Interviewer: The target is an HPt domain-containing protein from Flavobacteriales.

Target sequence: MEMHPRFDQYDAIFGDDPQAYQEFLEALEATLIKSKRNLLEAAAAQDWNVISATRHSLKPTMTLLGAEPVNDLLHQWRPSMSALDPSALDAMLSLVLDAIADKKAKTA

Starting nanobody, numbered sequentially: QVQLVESGGGLVQAEGSLRLSCLVSGDVSNVIAMGWYRQAPGKQREFVARIFLFGIIHYADSVRGRFTISKDNSKKTLYLQMGSLQPEDTAVYYCRLSASGSYWGQGTQVTVSS

The predicted pose of the binder on its target:
Amino acid sequence: MEMHPRFDQYDAIFGDDPQAYQEFLEALEATLIKSKRNLLEAAAAQDWNVISATRHSLKPTMTLLGAEPVNDLLHQWRPSMSALDPSALDAMLSLVLDAIADKKAKTA
Amino acid sequence: QVQLVESGGGLVQAEGSLRLSCLVSGDVSNVIAMGWYRQAPGKQREFVARIFLFGIIHYADSVRGRFTISKDNSKKTLYLQMGSLQPEDTAVYYCRLSASGSYWGQGTQVTVSS
């Protein structure tokens, strides 16, 4: 359960444009707050369309951040699985959001 | 390999309109942002507009309210609708894609005559 989000790939993409980087980090933070809320609500409602769409949308970003435990957990959020673990998702996405907030503060 | 091809530039009178297009070809993974930059003769390249993969849009102050950025994912095309054009908007306009790499088009000339 150890996860250490990394920004090295985003540093490479945005390293020559600090303003774009700040804008990206703000957009990412806002999006993940919304996605977390949507996933937790969809899990409670068993809204598999929202779960699947949000999993697909987040996967490339979680991969670039090195947050593969999020991808692994959401891969298991399927109609064939009898138990979802929304507390685990909440904790993992909160860790990612904390890392983004820290990165924003260090590059501000 | 990724290529960006701009089109829609040209000569237009002041107060006129143009629509720029940027066609993205090739396999692109992890698209983060797409945007427009411009460079006038003797000046540094400057930001014009950007749309992030999440739909959040930013504009430079000098174009806010006059230009509109949009995209059509099905056509792999980024647009810049430019209205109320002024001679100060004269520049080469470049499309940029920020993904696993940073990619630029070759540019399209926009010339606004008084």

Designer: All structures and binding outcomes here are computational predictions, and none has been measured.

Interviewer: The first trial is Phe54Glu, in the binder's CDR2, where phenylalanine rests against the target's Leu28 and Thr31. How does it compare with the starting design?

Designer: Roughly level in predicted binding, so the start remains the current lead. Glutamate only grazes Thr31, while the binder's Ser98 gains contact with the target's Phe14. The ring at 54 seems dispensable.

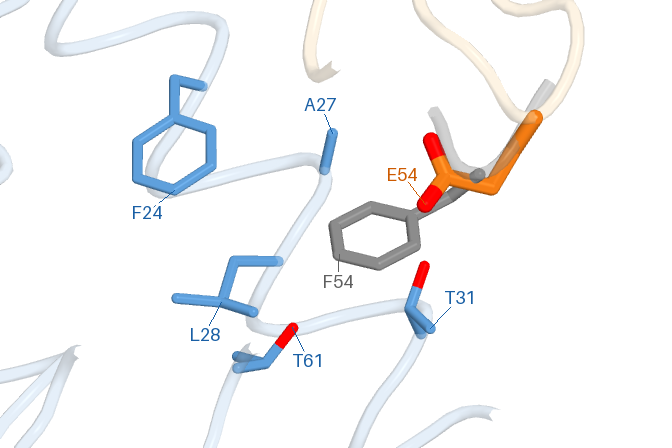
Phe54Glu near the target's Leu28 and Thr31, with the old side chain gray, the new one orange and target residues blue. Throughout, dashed lines are the polar contacts of just the one model drawn; the text counts only contacts that most of the models share.

Interviewer: Next, Phe54Leu comes with Ser100Val, at a CDR3 serine without steady target contact. Keep, cut, or indifferent?

Designer: Indifferent; predicted binding is flat, so neither is carried forward. Leu54 meets the target's Ala27, Leu28 and Thr31, and Val100 reaches its Leu64, but this extra hydrophobic contact brings no evident benefit.

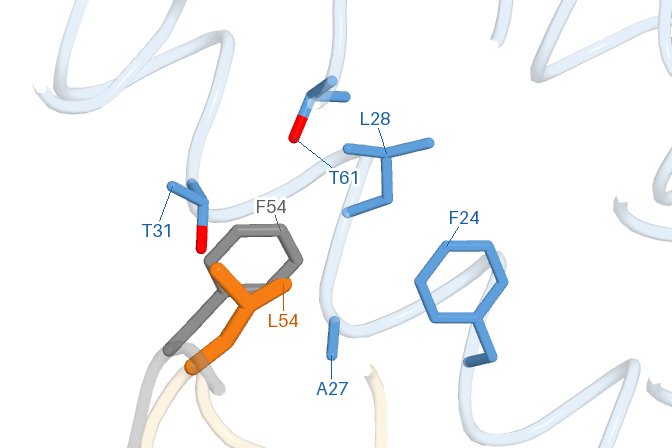
Phe54Leu beside the target's Ala27, Leu28 and Thr31.

Interviewer: Arg96Ile replaces a CDR3 arginine that forms salt bridges with the target's Asp16 and Asp17. Does it outperform the current lead?

Designer: No, it is predicted to underperform badly, and no reliable bound arrangement emerges. Isoleucine is short and uncharged, so it probably leaves that acidic loop without a partner.

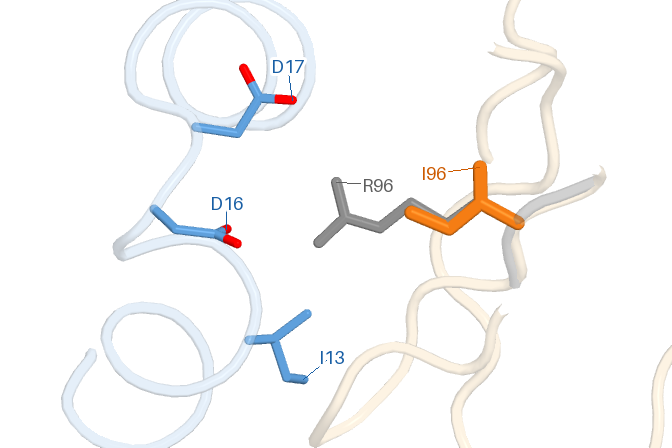
Arg96Ile laid onto the earlier design's pose, near the target's Asp16 and Asp17.

Interviewer: Arg96Ser puts a small polar residue in place of that same bridging arginine. Is this a better binder?

Designer: No, a far poorer one in the prediction, again with no trustworthy placement on the target. Polarity alone appears insufficient: a hydroxyl has neither arginine's reach nor its charge.

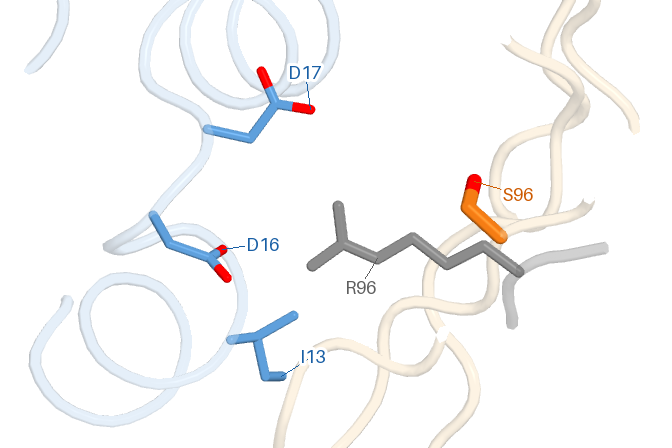
Arg96Ser with the target's Ile13, Asp16 and Asp17.

Interviewer: Ser100Ala returns to the CDR3 serine that has no consistent contact. Does it give the target a stronger partner?

Designer: No, the model gives an equivalent one. Alanine just brushes the target's Ile13. Since valine was also tolerated, position 100 looks peripheral.

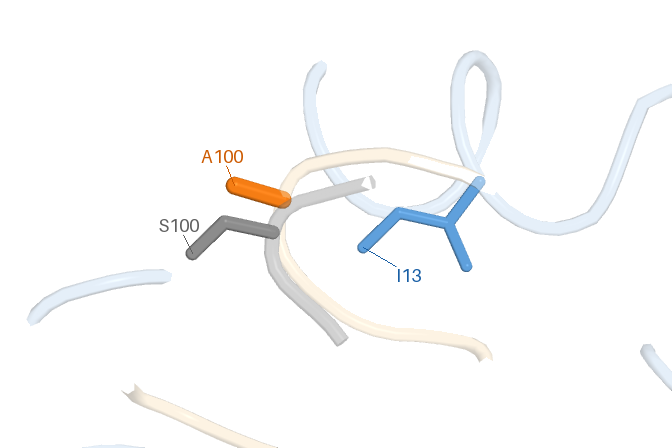
Ser100Ala near the target's Ile13.

Interviewer: The binder's Phe52, in CDR2, lies against the target's Glu23 and Phe24. How does Phe52Asn stack up against the current lead?

Designer: Far behind in predicted binding, and its position on the target is uncertain. A small polar amide presumably cannot replace the broad nonpolar face that the ring offers this helix.

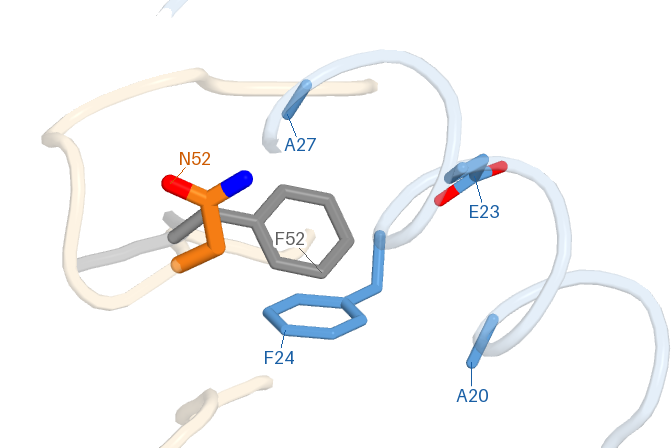
Phe52Asn with the target's Ala20, Glu23, Phe24 and Ala27.

Interviewer: Ser98 in CDR3 lightly touches the target's Ile13 and Phe14. What is your call on Ser98Ala?

Designer: Cut; predicted binding worsens, and the complex is not modelled with confidence. Shrinking the side chain may remove what little contact it has, though such faint contacts hardly explain the loss.

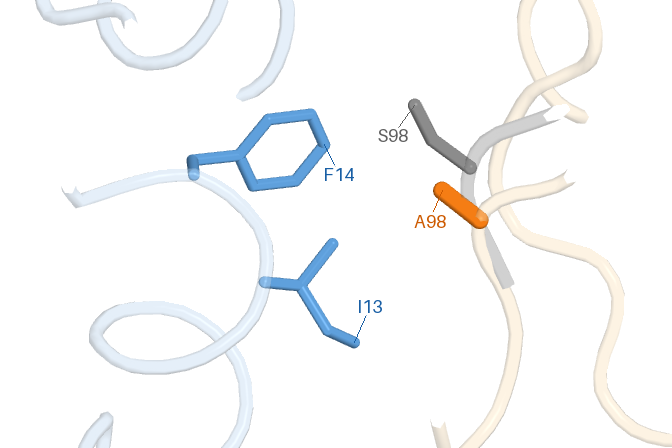
Ser98Ala beside the target's Ile13 and Phe14.

Interviewer: The binder's Ile32, in CDR1, sits among the target's Tyr10, Phe14 and Phe24. Is it correct that Ile32Leu outperforms the current lead?

Designer: Correct, by the prediction, and it becomes the current lead. Leucine keeps those aromatic neighbors and adds the target's Ile13, while the binder's Ala33, Phe52 and Ser98 all gain contact with Phe14. Branching farther from the backbone probably lets it settle more snugly into this hydrophobic patch.

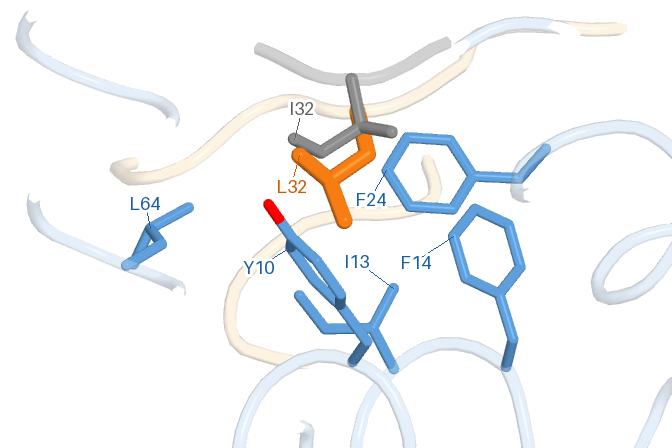
Ile32Leu among the target's Tyr10, Ile13, Phe14 and Phe24.

Interviewer: Leu32Tyr now replaces that leucine, with its contacts to Tyr10, Ile13, Phe14 and Phe24. Is the tyrosine version the better binder?

Designer: No, it is expected to be much poorer, with no convincing bound pose. The site accepts isoleucine and leucine, so a long, rigid ring tipped with a hydroxyl is probably too bulky or too polar.

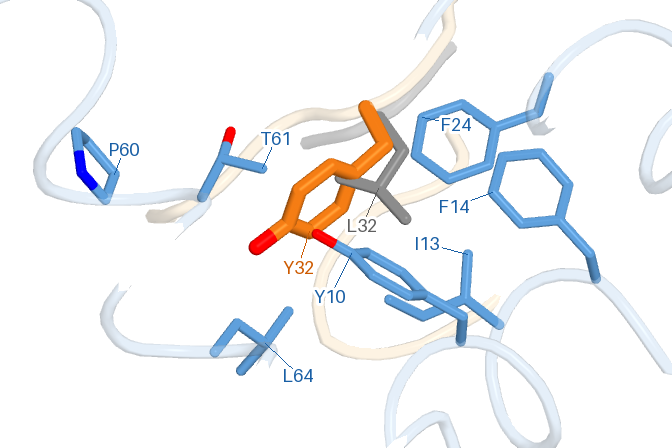
Leu32Tyr with the target's Tyr10, Ile13, Phe14, Phe24 and Leu64.

Interviewer: In the current lead, His58 of CDR2 leans on the target's Glu23 and hydrogen bonds to it. Does His58Lys make a stronger partner?

Designer: Yes, a stronger predicted partner, and it takes over as the current lead. Lysine still lies against Glu23, though the hydrogen bond is gone and no salt bridge appears. Its positive charge may suit the acidic surroundings better than a mostly neutral histidine does.

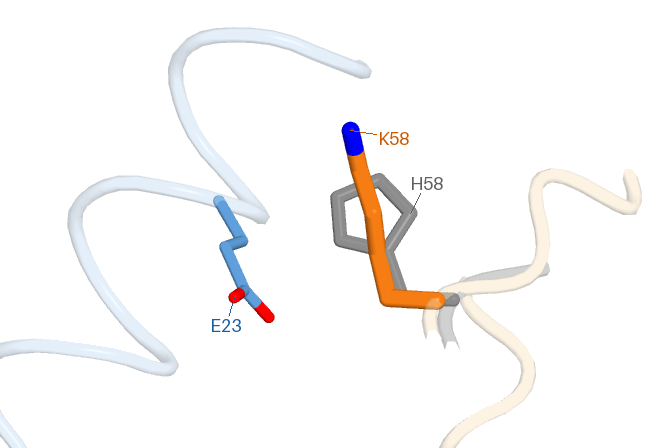
His58Lys next to the target's Glu23.

Interviewer: Arg96Tyr and Ser98Pro come together in CDR3. The arginine bridges the target's Asp16 and Asp17, and the serine contacts its Phe14. How does the pair stack up?

Designer: Far behind the current lead in predicted binding, without a dependable pose. Losing the salt bridges could suffice, given the earlier replacements at 96. Proline might also distort the loop, but this trial cannot separate the two.

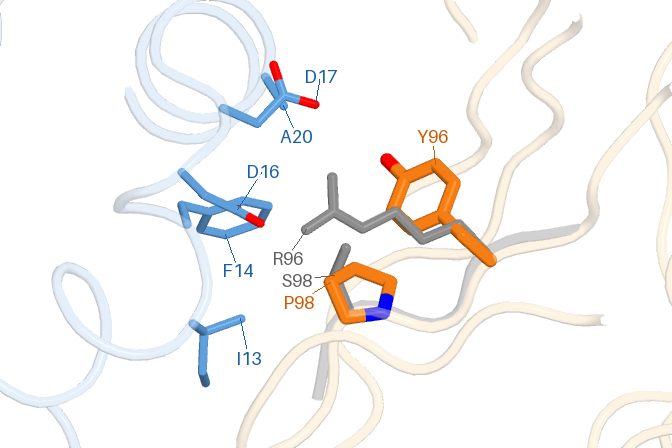
Arg96Tyr and Ser98Pro laid onto the earlier design's pose, near the target's Phe14, Asp16 and Asp17.

Interviewer: Ser98Phe changes only that serine resting on the target's Phe14. Keep, cut, or indifferent?

Designer: Keep; predicted binding improves, making this the current lead. The ring spans the target's Ile13, Phe14 and Ala20. It likely covers nonpolar surface that serine, and the still smaller alanine, leave open.

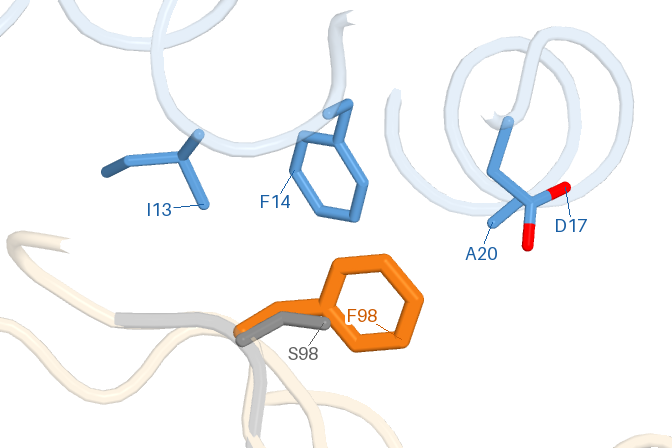
Ser98Phe with the target's Ile13, Phe14, Asp17 and Ala20.

Interviewer: Ser102, also in CDR3, makes no lasting contact with the target. Does Ser102Ala outperform the current lead?

Designer: No, computed performance is on par, and the serine stays. Alanine only skims the target's Ile13, probably too lightly to matter by itself.

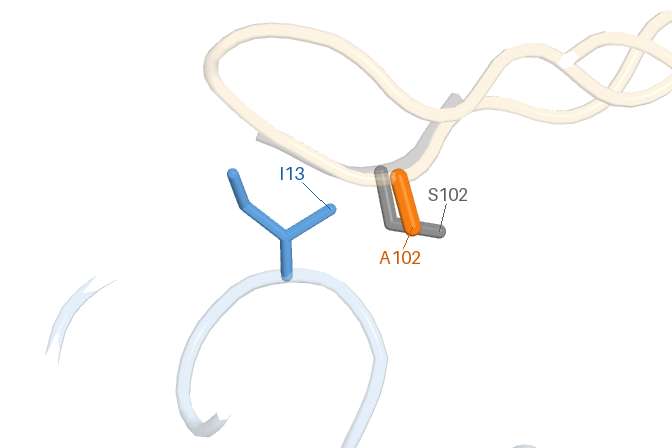
Ser102Ala near the target's Ile13.

Interviewer: Arg96Thr revisits the arginine paired with the target's Asp16 and Asp17, now with Leu32, Lys58 and Phe98 in place. Is it a better binder?

Designer: No, it is predicted to be far poorer. Threonine holds no steady contact. The binder's Phe52 picks up the target's Ala27, and its Asn30 loses the target's Leu64. The earlier gains apparently cannot compensate for the missing salt bridges.

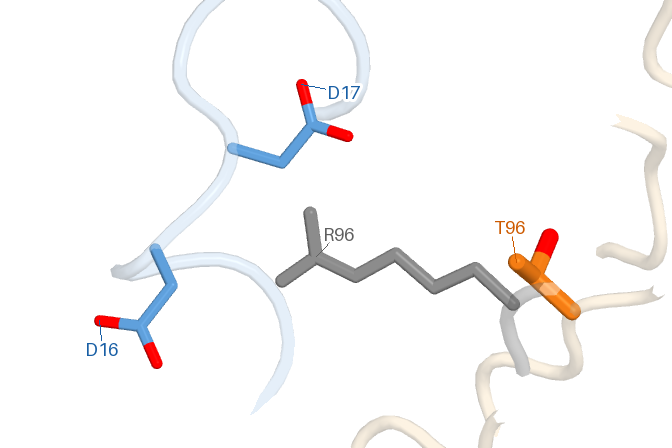
Arg96Thr with the target's Asp16 and Asp17.

Interviewer: Leu53Gln is paired with Ser102Ala. The leucine, in CDR2, grazes the target's Thr61, and the serine has no steady contact. Is this a stronger partner?

Designer: Yes, stronger as modelled, and both replacements enter the current lead. Gln53 still only grazes Thr61, and Ala102 brushes the target's Ile13. Ser102Ala alone was neutral, which points to glutamine or the combination.

The contacts don't explain the gain. Phe52 reaches the target's Ala27 and Asn30 leaves its Leu64, but both shifts also accompanied Arg96Thr. Perhaps a polar side chain simply suits a position so little buried by the target.

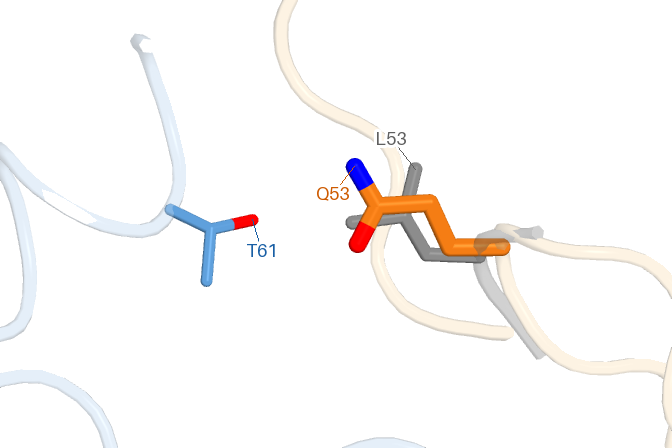
Leu53Gln beside the target's Thr61.

Interviewer: Next come Ile56Val and Gly101Ala. Ile56 in CDR2 rests on the target's Ala27, and Gly101 in CDR3 just touches its Ile13. How do they compare with the current lead?

Designer: Roughly level in the prediction, so neither is adopted. Valine keeps the Ala27 contact, and alanine stays at the fringe of Ile13.

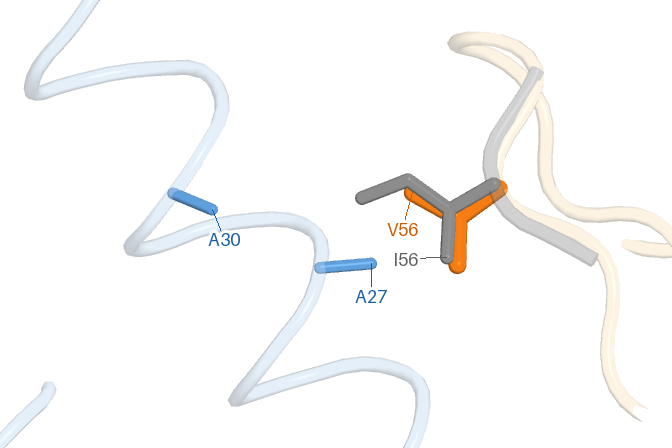
Ile56Val near the target's Ala27 and Ala30.

Interviewer: What is your call on Gly101Ala alone, at that glancing contact with Ile13?

Designer: Indifferent; expected binding is flat, and glycine remains. The added methyl group seems to fit without burying anything useful, as the contact is still faint.

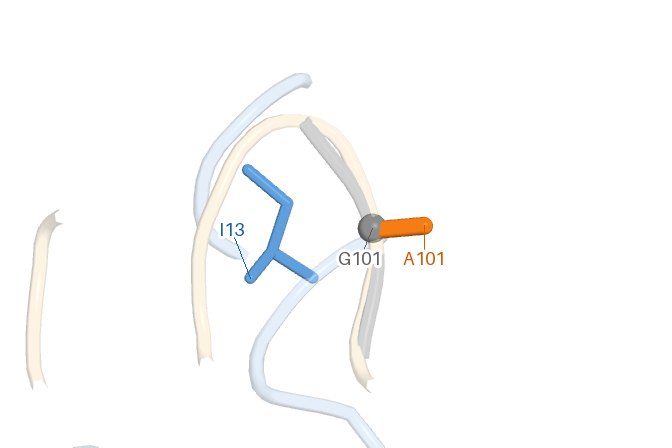
Gly101Ala near the target's Ile13.

Interviewer: And Ile56Val alone, where isoleucine meets Ala27: does it outperform the current lead?

Designer: No, it is predicted to be on par, so isoleucine stays. Valine reaches Ala27 too, suggesting that the extra carbon contributes little. The paired result therefore does not seem to hide a gain cancelled by a loss.

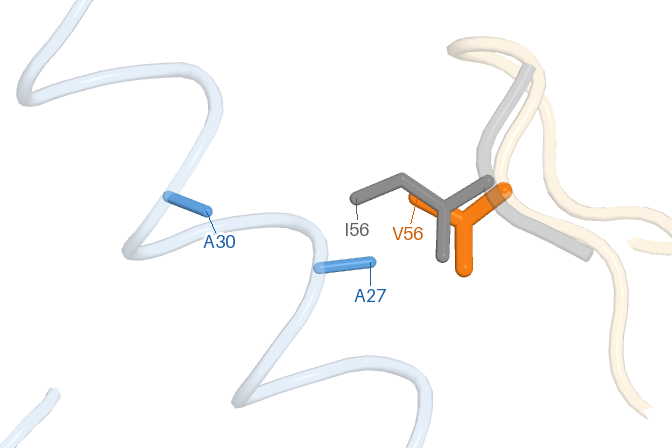
Ile56Val with the target's Ala27 and Ala30.

Interviewer: The binder's Arg50, in CDR2, lies over the target's Ala20 and forms a salt bridge with its Glu23. Is Arg50Ile a better binder?

Designer: No, a much poorer one by the prediction. Isoleucine loses the salt bridge and hardly reaches Ala20. The binder's Phe98 also loses the target's Asp17 and Ala20, although Asn30 regains Leu64. Arginine probably both pairs the charge and helps seat the neighboring ring.

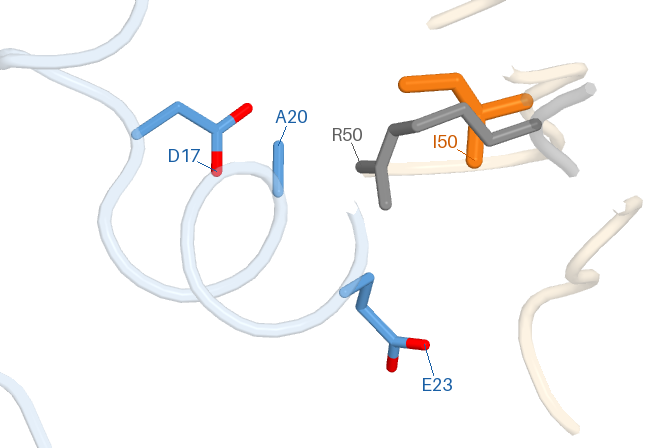
Arg50Ile with the target's Asp17, Ala20 and Glu23.

Interviewer: Which design comes out best overall?

Designer: The one carrying Ile32Leu, Leu53Gln, His58Lys, Ser98Phe and Ser102Ala. Its predicted binding is far better than the start's, and its interface is modelled with confidence.

Final sequence: QVQLVESGGGLVQAEGSLRLSCLVSGDVSNVLAMGWYRQAPGKQREFVARIFQFGIIKYADSVRGRFTISKDNSKKTLYLQMGSLQPEDTAVYYCRLFASGAYWGQGTQVTVSS

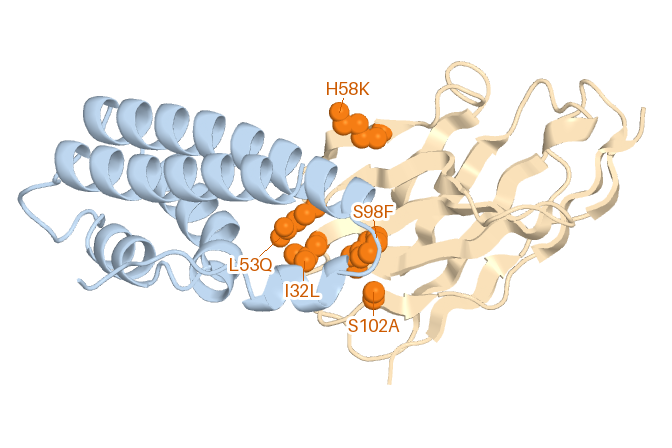
The whole final complex, with the target pale blue, the binder pale orange and side chains that differ from the start as orange spheres.

Interviewer: So what does this target want from a binder?

Designer: The predictions favor close hydrophobic packing flanked by positive charge. On the binder, leucine at 32 fits the target's Tyr10, Ile13, Phe14 and Phe24. Phenylalanine at 52 covers the target's Glu23, Phe24 and Ala27, and another at 98 covers its Ile13, Phe14, Asp17 and Ala20.

The acidic residues call for long, basic side chains: the binder's Arg96 for Asp16 and Asp17, Arg50 for Glu23, and Lys58 beside that same glutamate. The framework's Tyr37 also hydrogen bonds to the target's Asp17, though no trial tests it.

Binder positions 54, 56, 100, 101 and 102 tolerate the replacements tried, and glutamine at 53 is favored in the company of Ala102. The predictions argue against putting an uncharged residue in place of either arginine, crowding position 32 with tyrosine, trading the ring at 52 for a small polar group, or shrinking position 98.